Q: Which residue stands out at this site?

A: A serine, the one that carries the phosphopantetheine arm in acyl carrier proteins. The target is such a protein from Azospirillum, and the binder is a 92-residue minibinder. Every structure and outcome here is computed, not measured.

Q: The target's sequence is: MDKSMERENVSTLLLEVMQSVFFDPGITIDDETVAEDVNGWDSLSHVRLLLAIEKKFSITIGPLEADRLKNVGELIDLIQKKMAG

The starting binder, our first template, is: SLRKEVLKILAKPVFRFIKEKGKDFYEELKEEFGLEDDGYERVIGYMLYFNYRKLKKVFSKDEIREIYFEKLEEFDEDEKKELKKIVERIAQ

Predicted complex (target, then binder):
């Protein structure tokens, strides 16, 4: 339990990463958030976001894993899973 | 067909960026995030798969893959071989 991060904590840190990557401290997210909901989320910032997440959480996200995610909720779940393993 | 021509137009910007600026973009990210030497495929993969998902809202997997493979012919042999691995894995 202490070795895995709580989902709420993952969500909070992910939001901080997103606000930094997209240069927008006003961003908010929920599990249903998709790229189209976030200003500045395009193919270039997508790459930066994924790399920033990898660095923040000390995980590796493959391109196929990233491609399969439907929304931010699934991204949070993937981060949490990767941190536990 | 008109459908194929629209798809070619929509796919062109990402492939133009990869050809003209892809290595510079990768080198910037490699320095910023400490990527390993084989990180180019990952960076380009993220970009192409993101673009694929946008196109998939209107076009089929087969239509998109066909155009992506056609675009690869515009690259030199070494880069074409590397990019082909990425395109072959789309929607697997």
């Amino acid at each position: 339990m202490d070795k895995s991060m709580e989902r709420e904590n993952v969500s909070t840190l992910l939001l901080e990463v997103m606000q930094s990557v997209f240069f927008d401290p006003g961003i908010t997210i929920d599990d249903e958030t998709v790229a189209e909901d976030v200003n500045g989320w395009d193919s270039l910032s997508h790459v930066r976001l994924l790399l920033a997440i990898e660095k923040k959480f000390s995980i590796t996200i493959g391109p196929l894993e990233a491609d399969r995610l439907k929304n931010v909720g699934e991204l949070i779940d993937l981060i949490q899973k990767k941190m536990a393993g | 067909s008109l459908r194929k021509e629209v798809l070619k137009i929509l796919a062109k910007p990402v492939f133009r960026f990869i050809k003209e600026k892809g290595k510079d973009f990768y080198e910037e990210l490699k320095e910023e995030f400490g990527l390993e030497d084989d990180g180019y495929e990952r960076v380009i993969g993220y970009m192409l798969y993101f673009n694929y998902r946008k196109l998939k809202k209107v076009f089929s997997k087969d239509e998109i893959r066909e155009i992506y493979f056609e675009k690869l012919e515009e690259f030199d042999e070494d880069e074409k071989k590397e990019l082909k691995k990425i395109v072959e894995r789309i929607a697997q």

Does aspartate in place of its Glu32, with leucine in place of Tyr49, give better affinity?

A: No, predicted affinity is about equal, so the template stays. Asp32, in the binder's first helix, keeps the salt bridge to the target's Arg48. Leu49, in the second, covers the target's Pro63, Leu64 and Asp67 as tyrosine does.

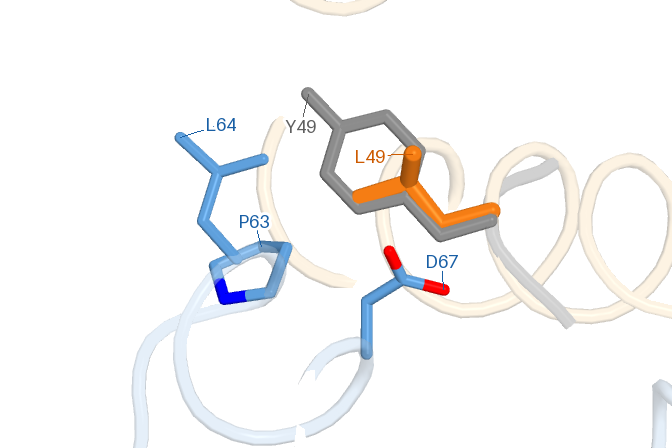
Leucine in place of Tyr49 beside Pro63, Leu64 and Asp67, with the old side chain gray, the new one orange and target residues blue. The close-ups each come from a single predicted structure, whose polar contacts are dashed; only those that persist from model to model count as bonds in the text.

Q: What does tyrosine in place of Phe33, again with leucine in place of Tyr49, do to affinity?

A: It raises predicted affinity, and both substitutions enter the template. Tyr33, in the first helix, keeps phenylalanine's contacts with the target's Leu51, Ala52 and Lys55. The binder's Arg53 trades a backbone hydrogen bond to the target's Asp67 for a salt bridge. The added hydroxyl may suit the polar surroundings of Lys55, but neither substitution is tested alone.

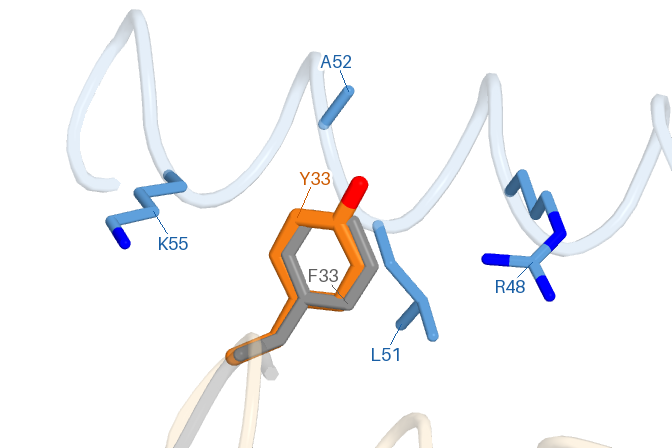
Tyrosine in place of Phe33, with the target's Arg48, Leu51, Ala52 and Lys55.

Q: Is glycine in place of Leu35, with lysine in place of Arg53, likely to strengthen binding?

A: No, it is predicted to weaken it. Glycine leaves the binder's loop without its hold on the target's Leu51. Lys53, in the second helix, gives up the salt bridge for hydrogen bonds to the backbone of the target's Asp67 and Leu69. Either loss could matter.

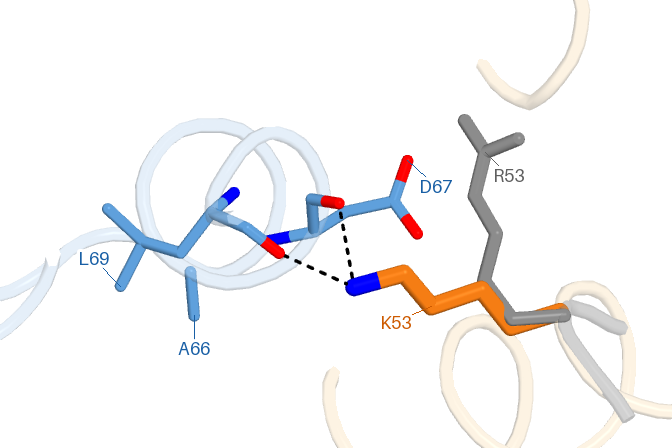
Lysine in place of Arg53, with the target's Ala66, Asp67 and Leu69.

Q: Do leucine in place of Phe25 and aspartate in place of Tyr46 improve on the template?

A: No, modelled affinity is poorer. Tyr46, in the second helix, lies against the target's Val47, Leu50 and Pro63 and hydrogen-bonds to Glu54 and the Ile61 backbone. Aspartate, short and charged, only grazes that largely nonpolar patch. Leu25, in the first helix, keeps the target's Leu44 but loses Val47.

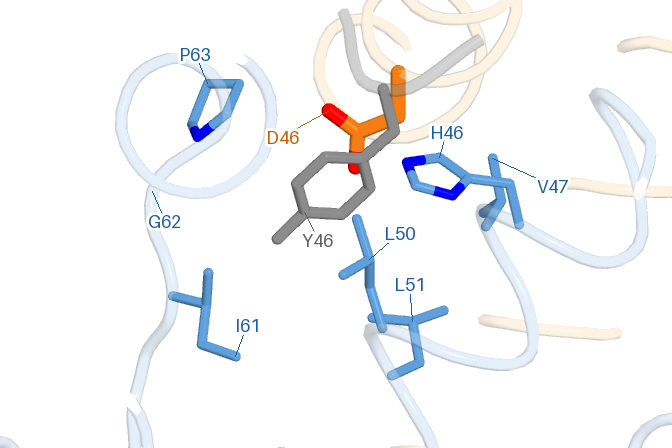
Aspartate in place of Tyr46, with target residues including Val47, Leu50, Ile61 and Pro63.

Q: What is the effect of histidine in place of Phe17 and phenylalanine in place of Met47?

A: Computed affinity falls. His17, in the first helix, still meets the target's Leu44, though with a more polar ring. Phe47, in the second, adds the target's Ser43 to methionine's Leu44 and Val47, but the binder's Phe25 loses Val47, perhaps through crowding.

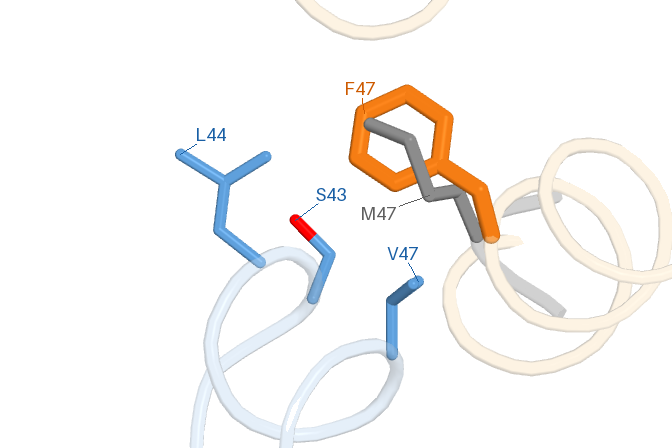
Phenylalanine in place of Met47, with the target's Ser43, Leu44 and Val47.

Q: Are tyrosine in place of Arg42 and histidine in place of Leu49 likely to tighten binding?

A: No, binding is predicted to be far weaker. Tyr42, in the second helix, still touches the target's Pro63 but cannot replace the salt bridge to Glu54. His49 keeps leucine's partners, though its polar ring may suit them less.

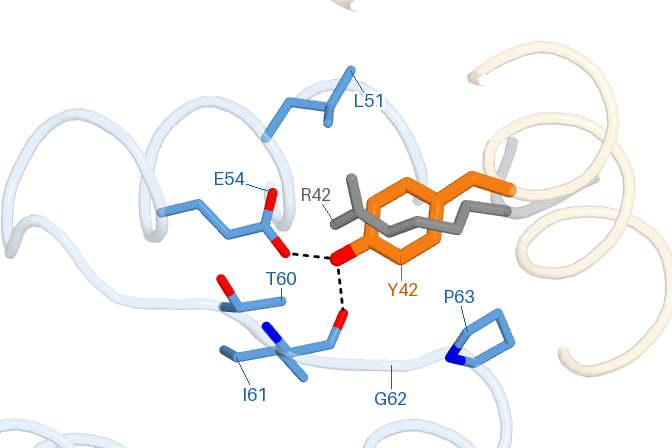
Tyrosine in place of Arg42, with target residues including Glu54 and Pro63.

Q: Does leucine in place of Tyr33, with asparagine in place of Leu49, give better affinity?

A: No, expected affinity is poorer. Leu33 keeps the target's Leu51 but loses Ala52 and Lys55, while Asn49 loses Pro63 and Leu64, keeping only Asp67. New contacts elsewhere apparently fail to make up for the lost coverage.

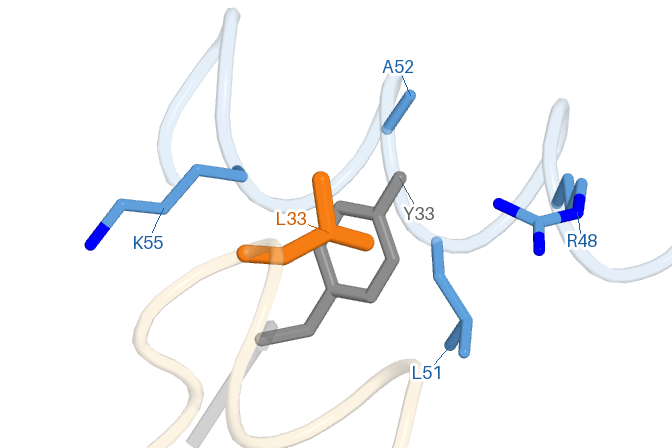
Leucine in place of Tyr33, with the target's Arg48, Leu51, Ala52 and Lys55.

Q: What do aspartate in place of Tyr33 and phenylalanine in place of Leu49 do?

A: They lower predicted affinity sharply. Asp33 forms a salt bridge with the target's Arg48 but abandons Leu51, Ala52 and Lys55. Phe49 retains leucine's contacts, so losing the ring at binder position 33 is the likelier cause.

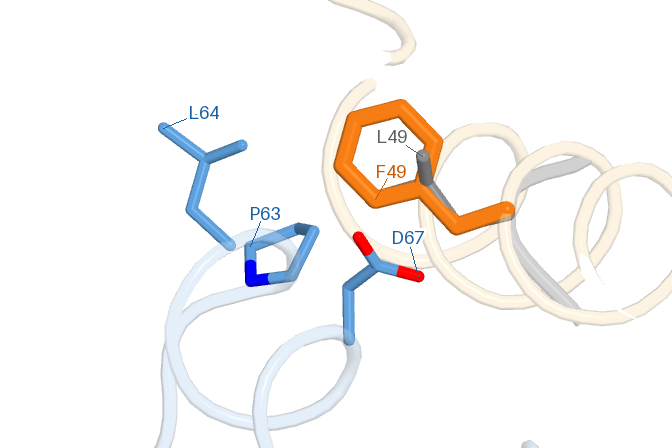
Phenylalanine in place of Leu49, with the target's Pro63, Leu64 and Asp67.

Q: Is isoleucine in place of Phe25, with tyrosine in place of Leu29, likely to strengthen binding?

A: No, the prediction is much weaker binding. Ile25 loses the target's Val47 and hardly reaches Leu44. Tyr29, a helical turn along, adds both to leucine's Arg48 and Leu51. Yet the binder's Phe17 and Met47 lose the target's Leu44, and its Glu28 loses Arg48, suggesting that the new ring disturbs its neighbours.

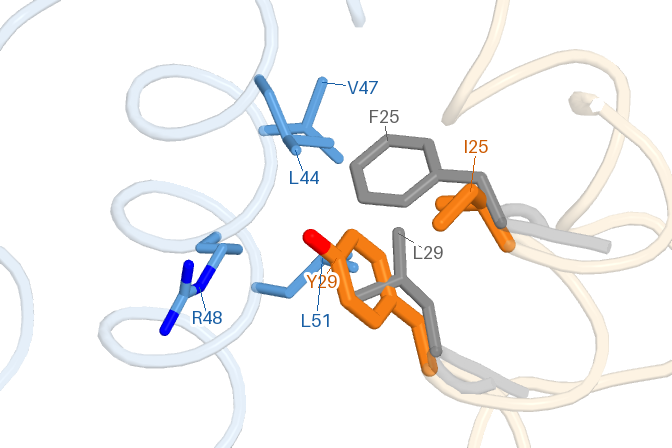
Tyrosine in place of Leu29 and isoleucine in place of Phe25, with the target's Leu44, Val47, Arg48 and Leu51.

Q: Do valine in place of Phe25 and lysine in place of Leu49 give better affinity?

A: No, modelled affinity is far poorer. Valine seems too short, missing the target's Val47 and only brushing Leu44. Lys49 pairs with the target's Asp67 but leaves Pro63 and Leu64, so this design gains a salt bridge while shedding nonpolar contact in two places.

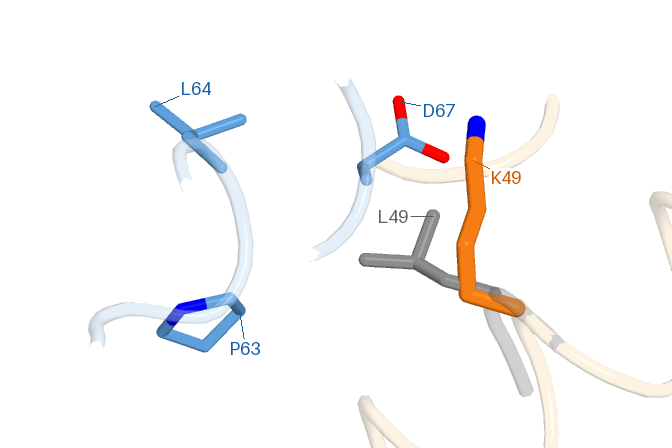
Lysine in place of Leu49, with the target's Pro63, Leu64 and Asp67.

Q: How does affinity respond to lysine in place of Tyr46 and arginine in place of Lys57?

A: It drops steeply in the prediction. Lys46 touches only the target's Leu50 and makes neither of tyrosine's hydrogen bonds. Arg57, in the second helix, preserves the salt bridge to the target's Glu36, which points to the missing tyrosine as the main cost.

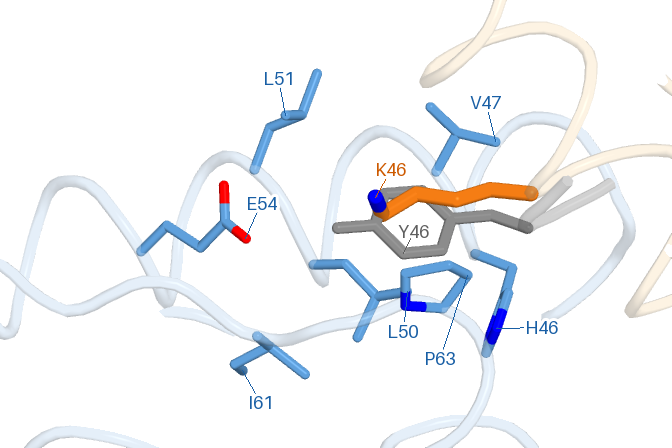
Lysine in place of Tyr46, with target residues including Val47, Leu50, Glu54 and Pro63.

Q: Are tryptophan in place of Phe25 and glutamate in place of Leu29 likely to help?

A: No, binding is expected to weaken. Trp25 keeps the target's Leu44 and Val47. Glu29 gives up the target's Leu51 and forms a salt bridge with Arg48, but the binder's Glu28 loses its own. The arginine seems merely to change partners.

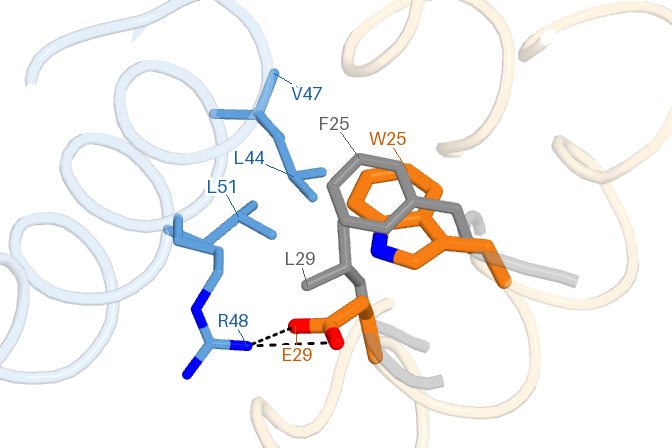
Tryptophan in place of Phe25 and glutamate in place of Leu29, with the target's Leu44, Val47, Arg48 and Leu51.

Q: Does asparagine in place of Phe50, with lysine in place of Arg89, improve affinity?

A: No, computed affinity is far poorer. Phe50, in the second helix, nestles among the target's Ala35, Trp41, Asp42, Ser43 and His46. Asparagine keeps only His46 and a hydrogen bond to Ser43, probably too little to replace the ring. Lys89, in the fourth helix, also slips away from the target's Leu64.

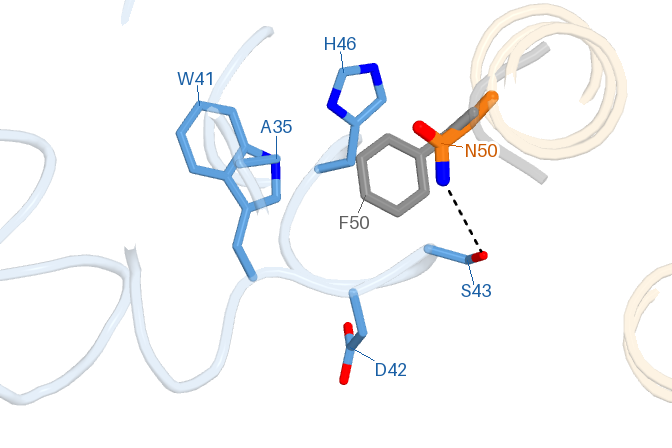
Asparagine in place of Phe50, with the target's Ala35, Trp41, Asp42, Ser43 and His46.

Q: What do lysine in place of Arg42 and valine in place of Ile44 do to affinity?

A: They raise predicted affinity, and both join the template. Lys42 keeps the salt bridge to the target's Glu54 and the contact with Pro63. Binder position 44, in the same helix, has no lasting target contact with either side chain. The binder's Tyr46 now reaches the target's Leu51, hinting at a subtle repacking, but the contacts explain little more.

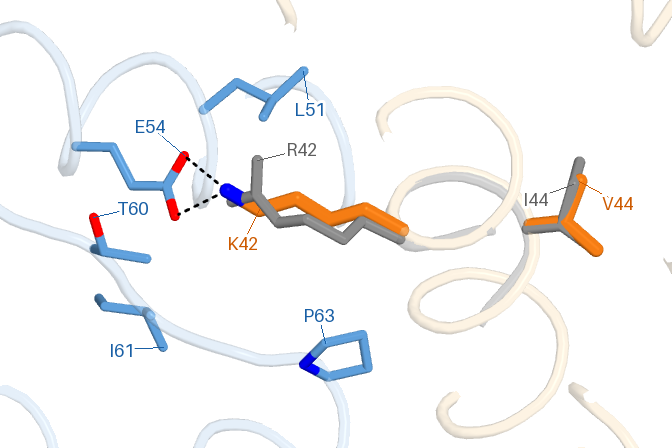
Lysine in place of Arg42 and valine in place of Ile44, with target residues including Leu51, Glu54 and Pro63.

Q: Is tyrosine in place of Glu28, with histidine in place of Phe50, likely to strengthen binding?

A: No, it is predicted to weaken it greatly. Tyr28, in the first helix, forfeits the salt bridge to the target's Arg48 and finds no stable partner. His50 hydrogen-bonds to the target's Ser43 and keeps Asp42 and His46 but, like asparagine, misses Ala35 and Trp41.

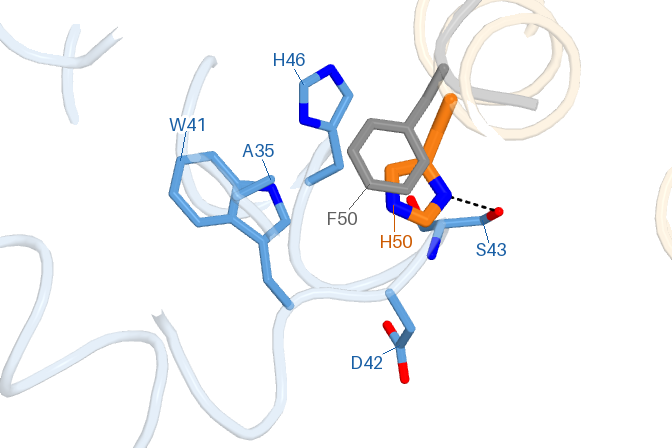
Histidine in place of Phe50, with the target's Ala35, Trp41, Asp42, Ser43 and His46.

Q: Do serine in place of Gly45 and arginine in place of Lys56 give better affinity than the template?

A: Yes, predicted affinity is better, and both are kept. Ser45 rests against the target's Pro63, which glycine scarcely reaches, and may also steady the second helix. Binder position 56, further along, has no persistent target contact before or after. Serine offers the more visible explanation, though its effect is not isolated.

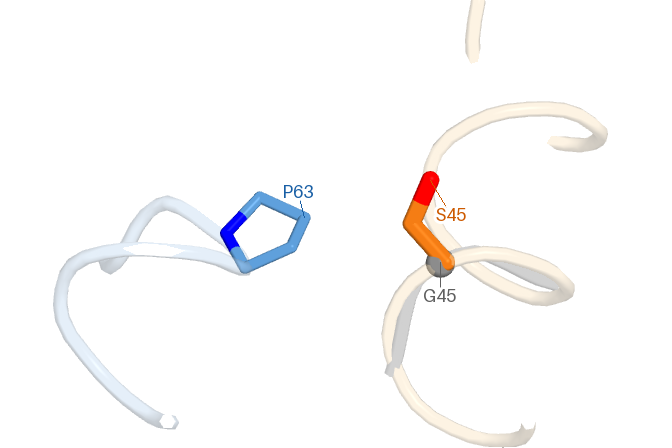
Serine in place of Gly45, with the target's Pro63.

Q: Which design is best overall?

A: That one, carrying Tyr33, Lys42, Val44, Ser45, Leu49 and Arg56. It is predicted to bind far better than the starting binder, with a confidently modelled interface.

Its sequence is: SLRKEVLKILAKPVFRFIKEKGKDFYEELKEEYGLEDDGYEKVVSYMLLFNYRKLRKVFSKDEIREIYFEKLEEFDEDEKKELKKIVERIAQ

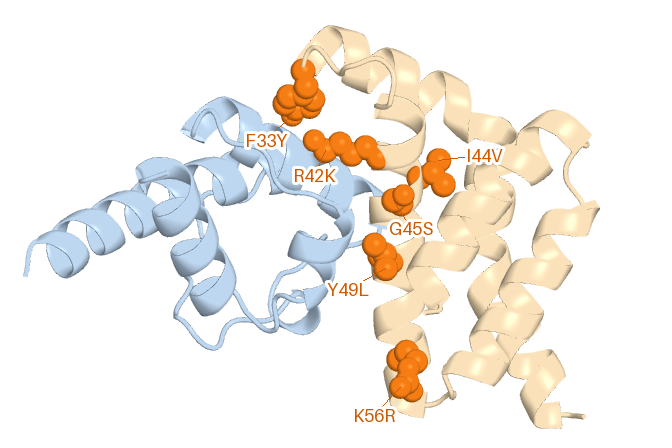
The final complex, with the target pale blue, the binder pale orange and side chains that differ from the start as orange spheres.

Q: What does this target want from a binder?

A: The predictions favor aromatic side chains at four binder positions: Phe25 on the target's Leu44 and Val47, Tyr33 across Leu51, Ala52 and Lys55, Tyr46 between Val47 and Pro63 with its hydrogen bonds, and Phe50 beside Trp41 and Ser43. They favor nonpolar support from the binder's Phe17, Leu29, Leu35, Met47 and Leu49, with a small serine at 45.

Around these sit complementary charges: binder Glu28 and Glu32 for the target's Arg48, Lys42 for Glu54, Arg53 for Asp67 and Lys57 for Glu36.

Because substitutions come in pairs, individual roles remain inferences. Still, the predictions argue against shrinking the aromatic residues, removing established salt bridges, or trading nonpolar contact for a new charge pair or hydrogen bond.